# A two-helix minibinder against a DUF4142 protein

The starting design is a 66-residue minibinder whose two helices lie against a largely helical face of its target, the DUF4142 domain-containing protein of Brevifollis gellanilyticus.

Target sequence: MTALLLTFGVMLLVSQNLQGEDKSRLLSSRDGEIVRHEAGAGAAAIKVGELGAQKAQSHHIRLYAATMVTEQTKLDTDLQLLAAHKEFELPATLPSPNGDGLRKLEKAEGLEFDRLFLAEVENSHQQRVSKLEEAARNAQDVDLKRWAENTIQMLRAQHSQLHGLGTGIVATAGPASYSSAPAVGAGYYR

Starting binder sequence: MTEEEKLDEQIEQTTKDLFKAMKEYKRLKNKGNLALAKERKYELIDKSTKGILEMWKKADKIIKEL

Modelled complex:
């Protein structure tokens, strides 16, 4: 009797420890909402970048937009892998947080497109950085915190490049991590 | 062709290649093979980034010569 109870107790403890360790990797409800929101924001950023790469008149704006697509796609892939490892399922269709901005860009042409694109990206970067800083402080999952911090660094670098384009100074570091000497200009991007 | 026209064609081709890679990613993701999708995306993104940097330098040169 005593030996059977001890064996059963040991097997139960081992089973509970394994399950407990696996469960400790799961996202909290709050962290899951962060992942969902950021997946939607990333998808919207990719759509904006795709439009810029196709429609912008300025070569630098087109290349900037293509860089937005490549950089956001990398982080979106990392987020989806993070979600899969945490057994968090993202829906196939995510709400776009930026429907009106996207519609305006789809209709715009020529230099008006370039102006609206720069304004849209400026606004979305400010909003996303604010949300991601909140997420980095408040997320419980350490991988999600790290992901948020990496995404903030990307958005800040893109914002710095965007400022140079908007002021007519094409003195940007180029696409992510690239650097070039500042160019001092008085004109617009054309 | 002018240097501007050559650059326009390079940007257009790079954009087409990037969008093709995005379509491949979606296909692999929909099949549930996220690890392979990650590998394919990173390889193509790295190649596209090098091309974008080169084109950025060409765009800088064109602007300086205006």
């Amino acid at each position: 009797m005593t030996a059977l109870l001890l064996t059963f107790g040991v097997m139960l403890l081992v089973s509970q420890n394994l399950q407990g360790e696996d469960k400790s990797r799961l996202l909290s409800s709050r962290d899951g909402e962060i992942v969902r929101h950021e997946a939607g924001a990333g998808a919207a950023a990719i759509k904006v970048g795709e439009l810029g790469a196709q429609k912008a008149q300025s070569h630098h704006i087109r290349l900037y937009a293509a860089t937005m697509v490549t950089e956001q796609t990398k982080l979106d892939t990392d987020l989806q892998l993070l979600a899969a490892h945490k057994e968090f399922e993202l829906p196939a269709t995510l709400p776009s947080p930026n429907g009106d901005g996207l519609r305006k860009l789809e209709k715009a042409e020529g230099l008006e497109f370039d102006r609206l694109f720069l304004a849209e990206v400026e606004n979305s970067h400010q909003q996303r950085v604010s949300k991601l800083e909140e997420a980095a402080r408040n997320a419980q999952d350490v991988d999600l915190k790290r992901w948020a911090e990496n995404t903030i660094q990307m958005l800040r670098a893109q914002h710095s490049q965007l400022h140079g384009l908007g002021t007519g100074i094409v003195a940007t570091a180029g696409p992510a991590s690239y650097s070039s000497a500042p160019a001092v200009g008085a004109g617009y991007y054309r | 062709m002018t240097e501007e026209e050559k650059l326009d064609e390079q940007i257009e081709q790079t954009t087409k290649d990037l969008f093709k890679a995005m379509k491949e990613y979606k296909r692999l993701k929909n099949k549930g093979n996220l690890a392979l999708a990650k590998e394919r995306k990173y390889e193509l993104i790295d190649k596209s980034t090098k091309g974008i940097l080169e084109m950025w330098k060409k765009a800088d040169k064109i602007i300086k010569e205006l």

At one end of the interface, binder L7, D8 and I11 on helix 1 gather around target H59, while binder W56, A59, D60 and I63 on helix 2 surround target H60. In the middle, binder L18, M22 and I45 cover target V69, T70 and T73. At the far end, binder Y25, L34, K38, K41 and Y42 meet the mostly polar stretch from target T73 to L81.

All structures and binding effects described here are computed predictions, not measurements. Each variant makes its replacements in the current lead, the best binder so far, and is ranked against it.

## The two ends of the interface

What do L7E and D8E do to the starting design?

Result: The variant ranks far worse. Binder L7 and D8 originally rest against target H59, with D8 also hydrogen bonding to it and forming a salt bridge with target R62. The variant has no reliable predicted placement, so its contacts are unknown. Losing leucine's nonpolar surface or lengthening the acid could each disturb the fit.

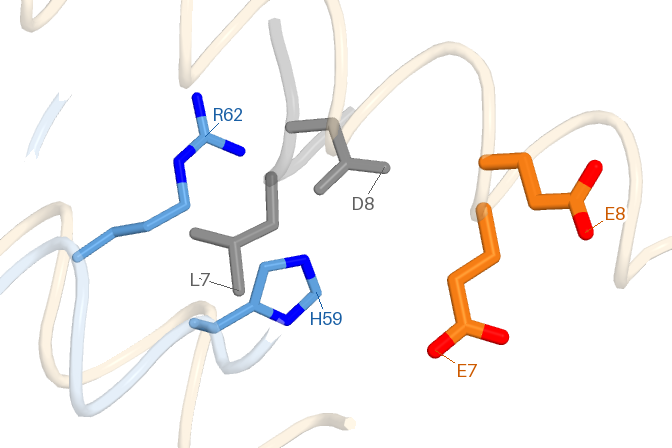
L7E and D8E near target H59 and R62, overlaid on the earlier pose, with old side chains gray, new ones orange and target residues blue. Only one of the repeated predictions is pictured each time, with dashes for its possible hydrogen bonds; a bond that most other predictions lack is treated as absent in the text.

How does the pair Y42M and D60F fare?

Result: It ranks far worse and cannot be placed with confidence. In the starting design, binder Y42 hydrogen bonds to target D78, and binder D60 to target H60. Neither new side chain can reproduce those bonds, though the pair does not reveal which change matters.

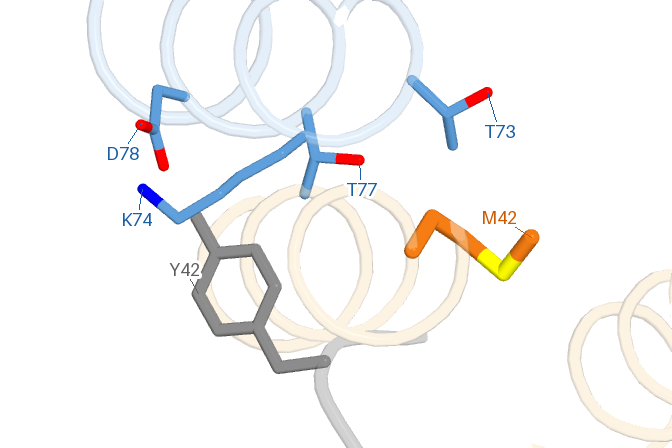
Y42M overlaid on the earlier pose, beside target T73, K74, T77 and D78.

What happens with D8Q and I45V?

Result: This variant also ranks far worse, with no dependable pose. Glutamine lacks the charge that binder D8 offers target R62, and valine is shorter than binder I45, which lies against target T70, K74 and T73. Either modest-looking replacement could be responsible.

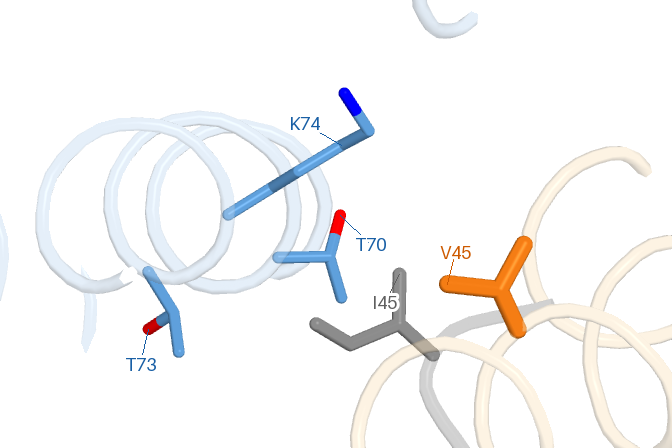
I45V overlaid on the earlier pose, with target T70, T73 and K74.

Where does a variant with T15W and L34V rank?

Result: Far worse than the starting design, and its placement is uncertain. Binder T15 sits against target A53, where a bulky tryptophan may not fit. Shortening binder L34 might separately weaken its contact with target L81.

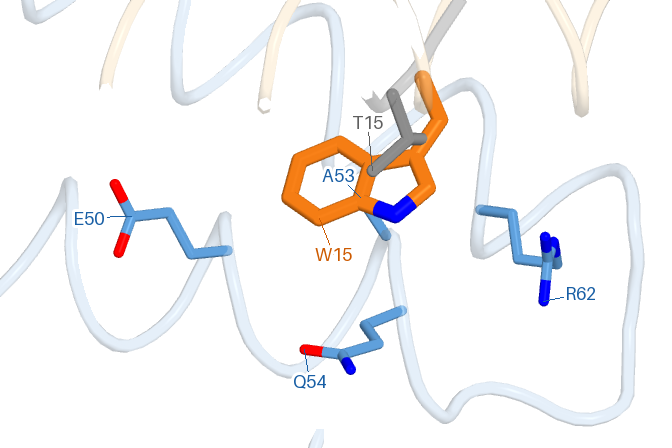
T15W among target E50, A53, Q54 and R62.

What does Y42D do on its own?

Result: It ranks far better and becomes the current lead. The tyrosine lay against target K74 and bonded to target D78, whereas the aspartate has no consistent partner. Elsewhere, binder T15 gains a hydrogen bond to the backbone of target A53, and binder Y25 gains one to target D76 while meeting target T73. Binder L18, K41 and I45 lose their contact with target T70, bond to target T77 and contact with target T73, respectively.

A smaller, negative side chain near the target's lysine may let the helices settle more favorably, but the contacts at this position do not explain the gain.

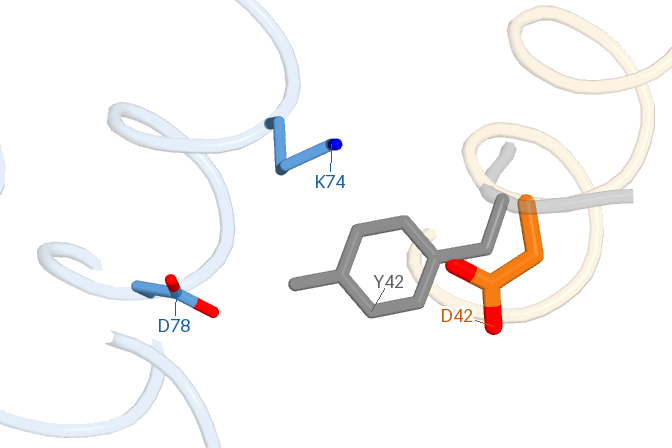
Y42D beside target K74 and D78.

## Around target H59, H60, R62 and L63

With D42 now in the binder, what comes of L7I and I11T?

Result: The pair ranks far worse, and no convincing pose emerges. Binder L7 touches target H59, and binder I11 nestles among target H59, R62 and L63. Threonine would offer that patch less nonpolar surface, and both new residues favor a helix less than those they replace.

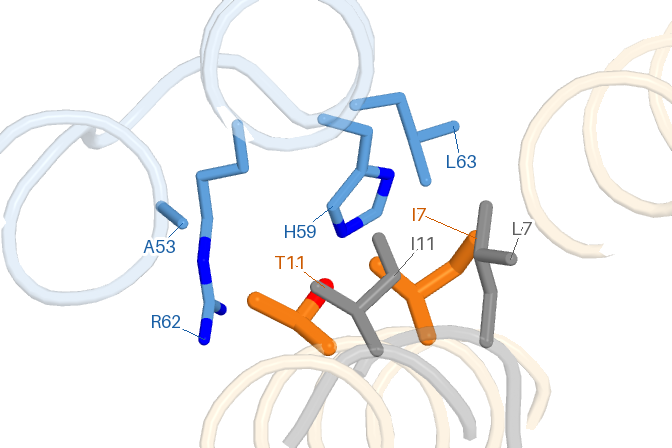
L7I and I11T overlaid on the earlier pose, with target A53, H59, R62 and L63.

How does the binder respond to D8G and E12Q?

Result: It ranks far worse, without a trustworthy placement. In the current lead, binder D8 hydrogen bonds to target H59, and binder E12 supplies the salt bridge to target R62. Removing both charges probably spoils the match to this basic patch, and glycine may also loosen the helix.

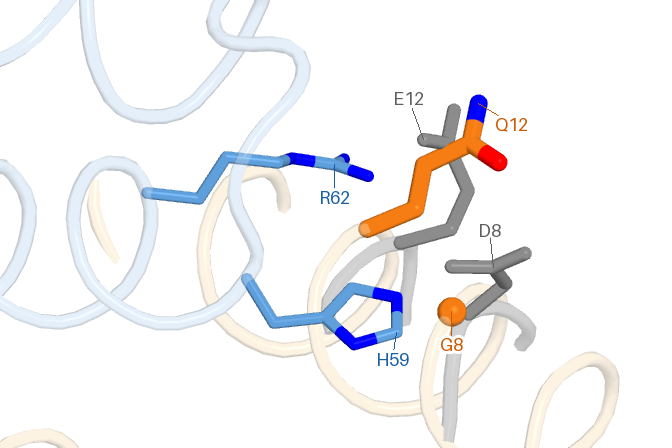
D8G and E12Q overlaid on the earlier pose, next to target H59 and R62.

What is the effect of T15I with M55L?

Result: The variant ranks better, and both replacements are carried forward. Binder I15 gives up threonine's hydrogen bond to the backbone of target A53, but stays against that residue and reaches target R62. Binder L55 covers target L63 as methionine did, and binder L44 newly meets target T70. Improved nonpolar packing is a plausible reason, although neither replacement can be credited alone.

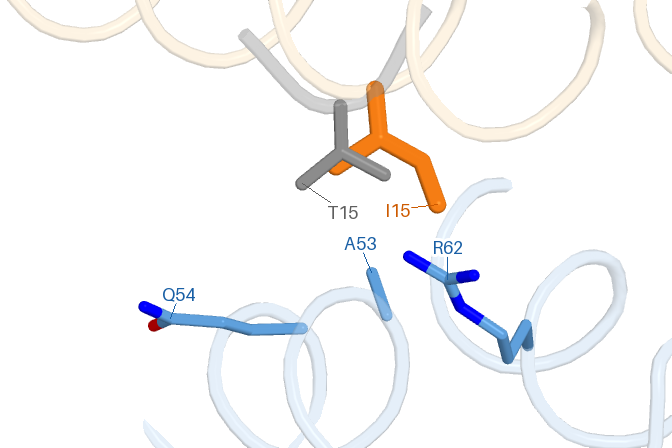
T15I with target A53, Q54 and R62.

What follows from the single replacement D60Q?

Result: The design ranks far worse. Binder D60 hydrogen bonds to target H60 and touches target A171. Glutamine keeps only a contact with the histidine, without the bond, and binder L53 parts from target A176. Since nothing else is replaced, the short, charged aspartate appears to suit this histidine much better than a longer, neutral amide.

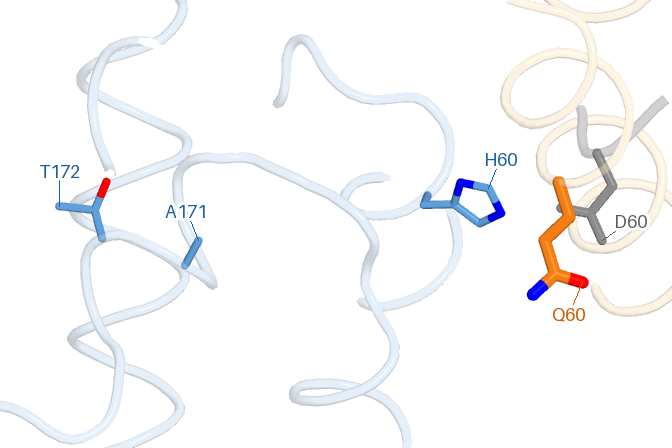
D60Q near target H60, A171 and T172.

## The middle of the interface and its flanks

How do I45T and I52F fare together?

Result: They rank far worse, and the binder shifts on the target. Binder I45 rests on target K74, which threonine only grazes. Binder F52 keeps isoleucine's contacts with target L63 and A66 and adds target T67. Target V69 exchanges binder L18 for F19, binder K29 loses its salt bridge to target D76, and binder K41 leaves target T77. The rearrangement may outweigh the added contact, but it cannot be assigned to either replacement.

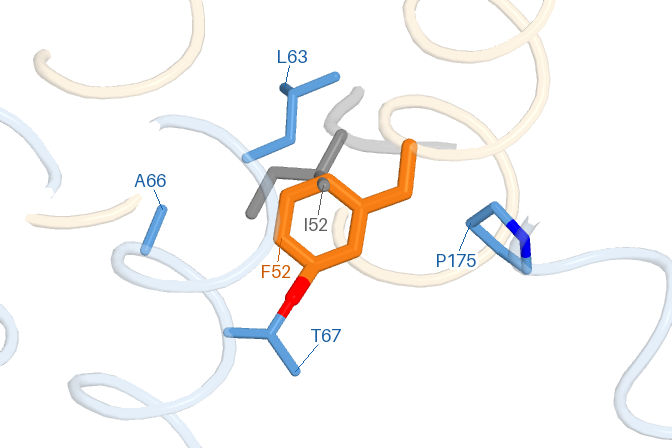
I52F among target L63, A66, T67 and P175.

What about I15D combined with F19S?

Result: This combination ranks far worse and has no reliable pose. Binder I15 and F19 together cover target E50, A53, Q54 and R62. Small polar side chains would remove much of that cover, and burying an aspartate against alanine is likely to be costly.

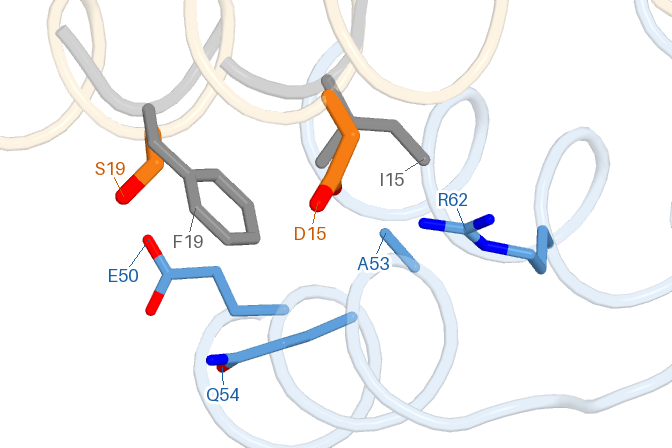
I15D and F19S overlaid on the earlier pose, with target E50, A53, Q54 and R62.

Where do E4R and I15T leave the design?

Result: It ranks about the same, so the current lead stays. Binder position 4 only brushes target H59 with either charge. Threonine at binder position 15 keeps target A53 but not R62, and binder L53 loses target A176. Unless the two effects cancel, either threonine or isoleucine seems adequate here.

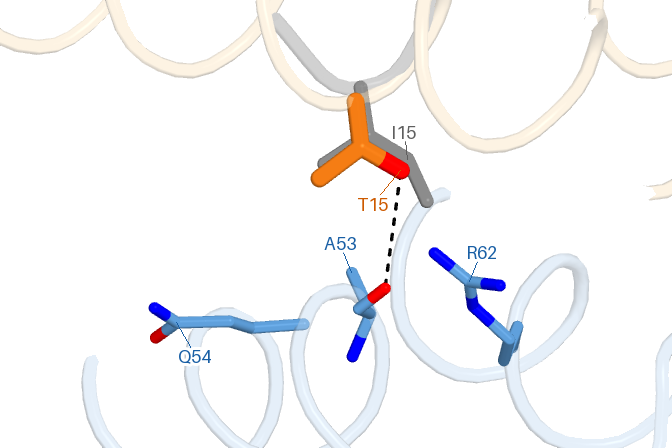
I15T beside target A53, Q54 and R62.

What happens when I11E accompanies K29H?

Result: The variant ranks far worse, and its position is unresolved. Glutamate puts a charge where binder I11 fits against target H59, R62 and L63, a site that seems to prefer nonpolar surface despite the arginine. Histidine would probably also forfeit the salt bridge from binder K29 to target D76.

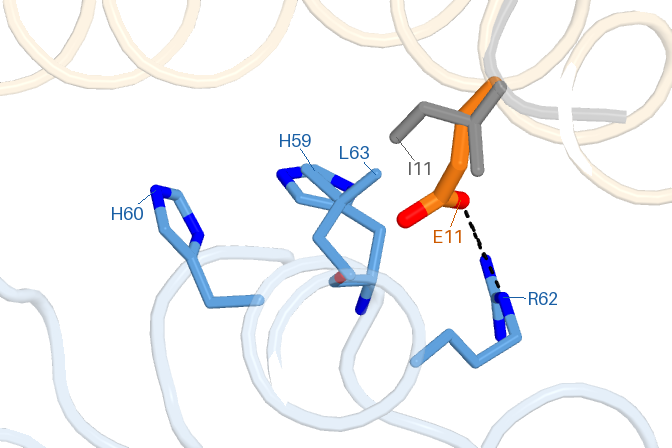
I11E with target H59, H60, R62 and L63.

How does E43Y with L55M compare?

Result: It ranks far worse. Binder position 43 has no lasting target contact before or after, and position 55 touches target L63 either way, so the local contacts do not explain the drop. Farther off, binder K29 loses target D76 and Q80, and binder L44 loses target T70. New salt bridges from binder K38 to target D78 and binder D46 to target K74 evidently do not compensate.

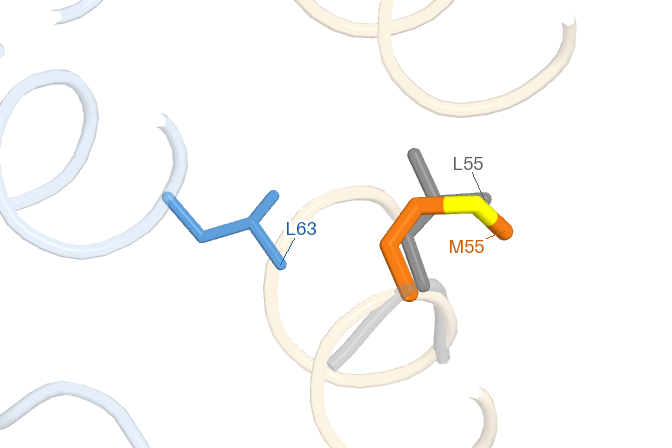
L55M against target L63.

## Along the target helix from H59 to L81

What do Y25T and W56L bring?

Result: The variant ranks worse, and its pose moves. Binder Y25 hydrogen bonds to target D76 and T77, while threonine merely skims target T73. Binder W56 spans target H60, L63, Y64, Q161, L165 and the segment around A171, but leucine reaches only target H60 and L63.

Binder K26 and K29 also lose their salt bridges to target E50 and D76, although helix 2 picks up contacts with target T73, K74 and D78. The smaller side chains probably cannot fill the space of the aromatic rings.

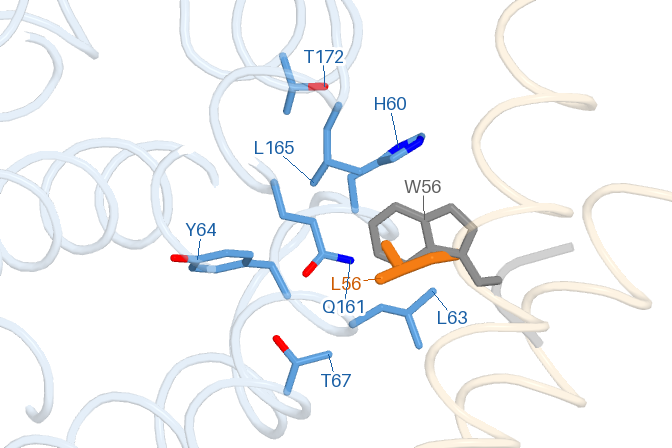
W56L among target H60, L63, Y64, Q161 and L165.

What is the outcome of I11P and K41D?

Result: The pair ranks far worse and yields no credible placement. Proline is likely to distort helix 1 just where binder I11 meets target H59, R62 and L63. Binder K41 lies along target T73, K74 and T77. Aspartate would remove the repulsion between the two lysines but offer less packing surface, and its own effect is unknown.

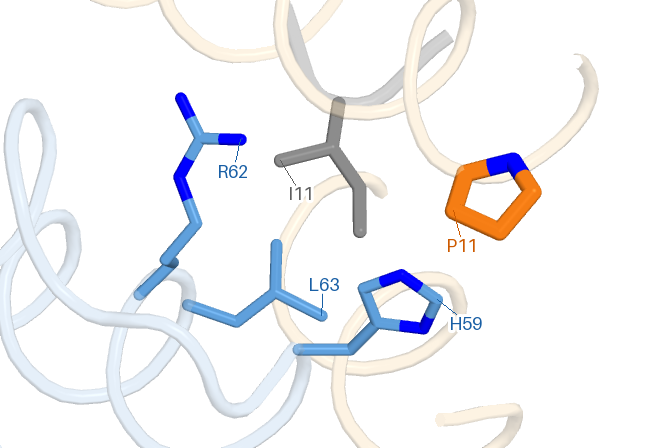
I11P overlaid on the earlier pose, near target H59, R62 and L63.

How does the design do with Y25F and L34M?

Result: It ranks far worse. Binder F25 still lies on target T73 and T77, but lacks the hydroxyl that bonded to target D76 and T77. Binder M34 keeps target L81 and drops Q80. The salt bridges of binder K26 and K29 disappear, as does the contact of binder L44 with target T70, while binder K29 bonds to target Q80 and binder K41 pairs with target D78. The missing hydroxyl is a plausible cause, though it is not tested alone.

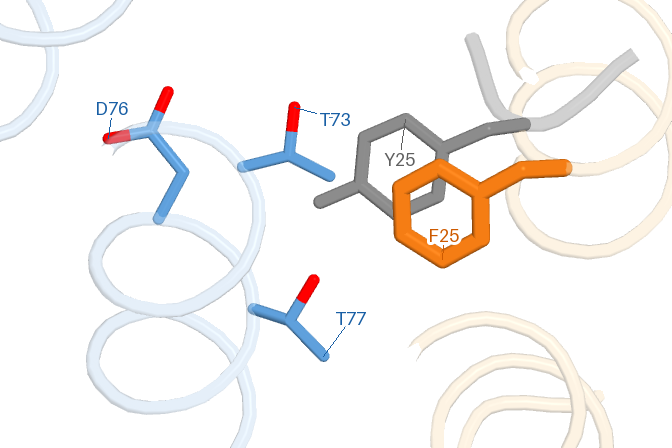
Y25F beside target T73, D76 and T77.

What comes of pairing K41I with I52F?

Result: The variant ranks better and becomes the current lead. Binder K41 held a positive charge close to target K74, whereas isoleucine lays a nonpolar surface against target T70, T73 and K74. Binder D42 now forms a salt bridge with that lysine, although the positive binder K38 also comes near it. Binder F52 touches target A66 but gives up L63, and binder I15 loses target R62.

Better chemistry around target K74 may explain the gain, but the two replacements are not separated. I52F also appears in a far worse variant, alongside I45T, which shows why a pair's outcome cannot be applied to each member.

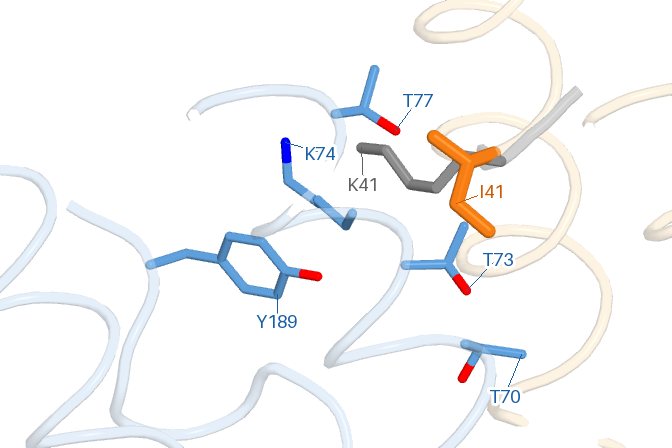
K41I with target T70, T73, K74, T77 and Y189.

## The whole interface

The best design overall carries T15I, K41I, Y42D, I52F and M55L. It ranks far better than the starting design, and its interface is predicted with confidence.

Final binder sequence: MTEEEKLDEQIEQTIKDLFKAMKEYKRLKNKGNLALAKERIDELIDKSTKGFLELWKKADKIIKEL

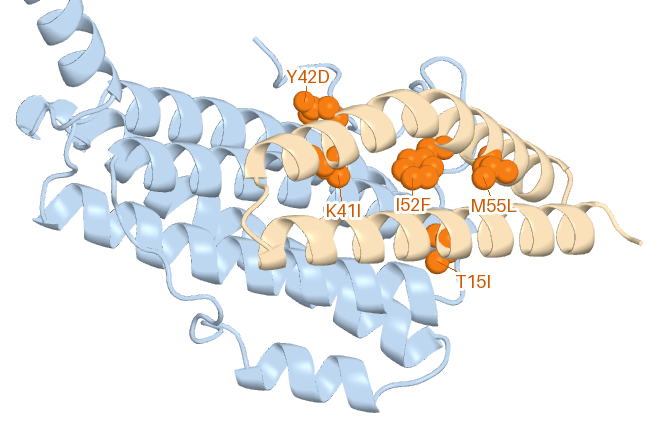
The final complex, with the target pale blue, the binder pale orange and side chains that differ from the start as orange spheres.

What does this target want from a binder?

Around target H59 to L63, the predictions favor nonpolar packing edged with acids: binder L7, I11, L55 and the broad ring of W56, with binder D8, E12 and D60 facing target H59, R62 and H60, respectively. Of these, only D60 is tested alone. In the middle, they favor threonine or isoleucine at binder position 15 and keeping the hydrophobic F19 and I45.

Around target K74 and T77, they favor a tyrosine with its hydrogen-bonding hydroxyl at binder position 25, an aspartate at 42 and, on evidence shared with I52F, an isoleucine at 41. Y42D is the clearest individual gain.

The predictions argue directly against glutamine at binder position 60. On the weaker evidence of paired replacements, they also discourage polar residues or proline at binder position 11, tryptophan or aspartate at 15, replacing D8, and shrinking the side chains at 19, 25, 45 or 56.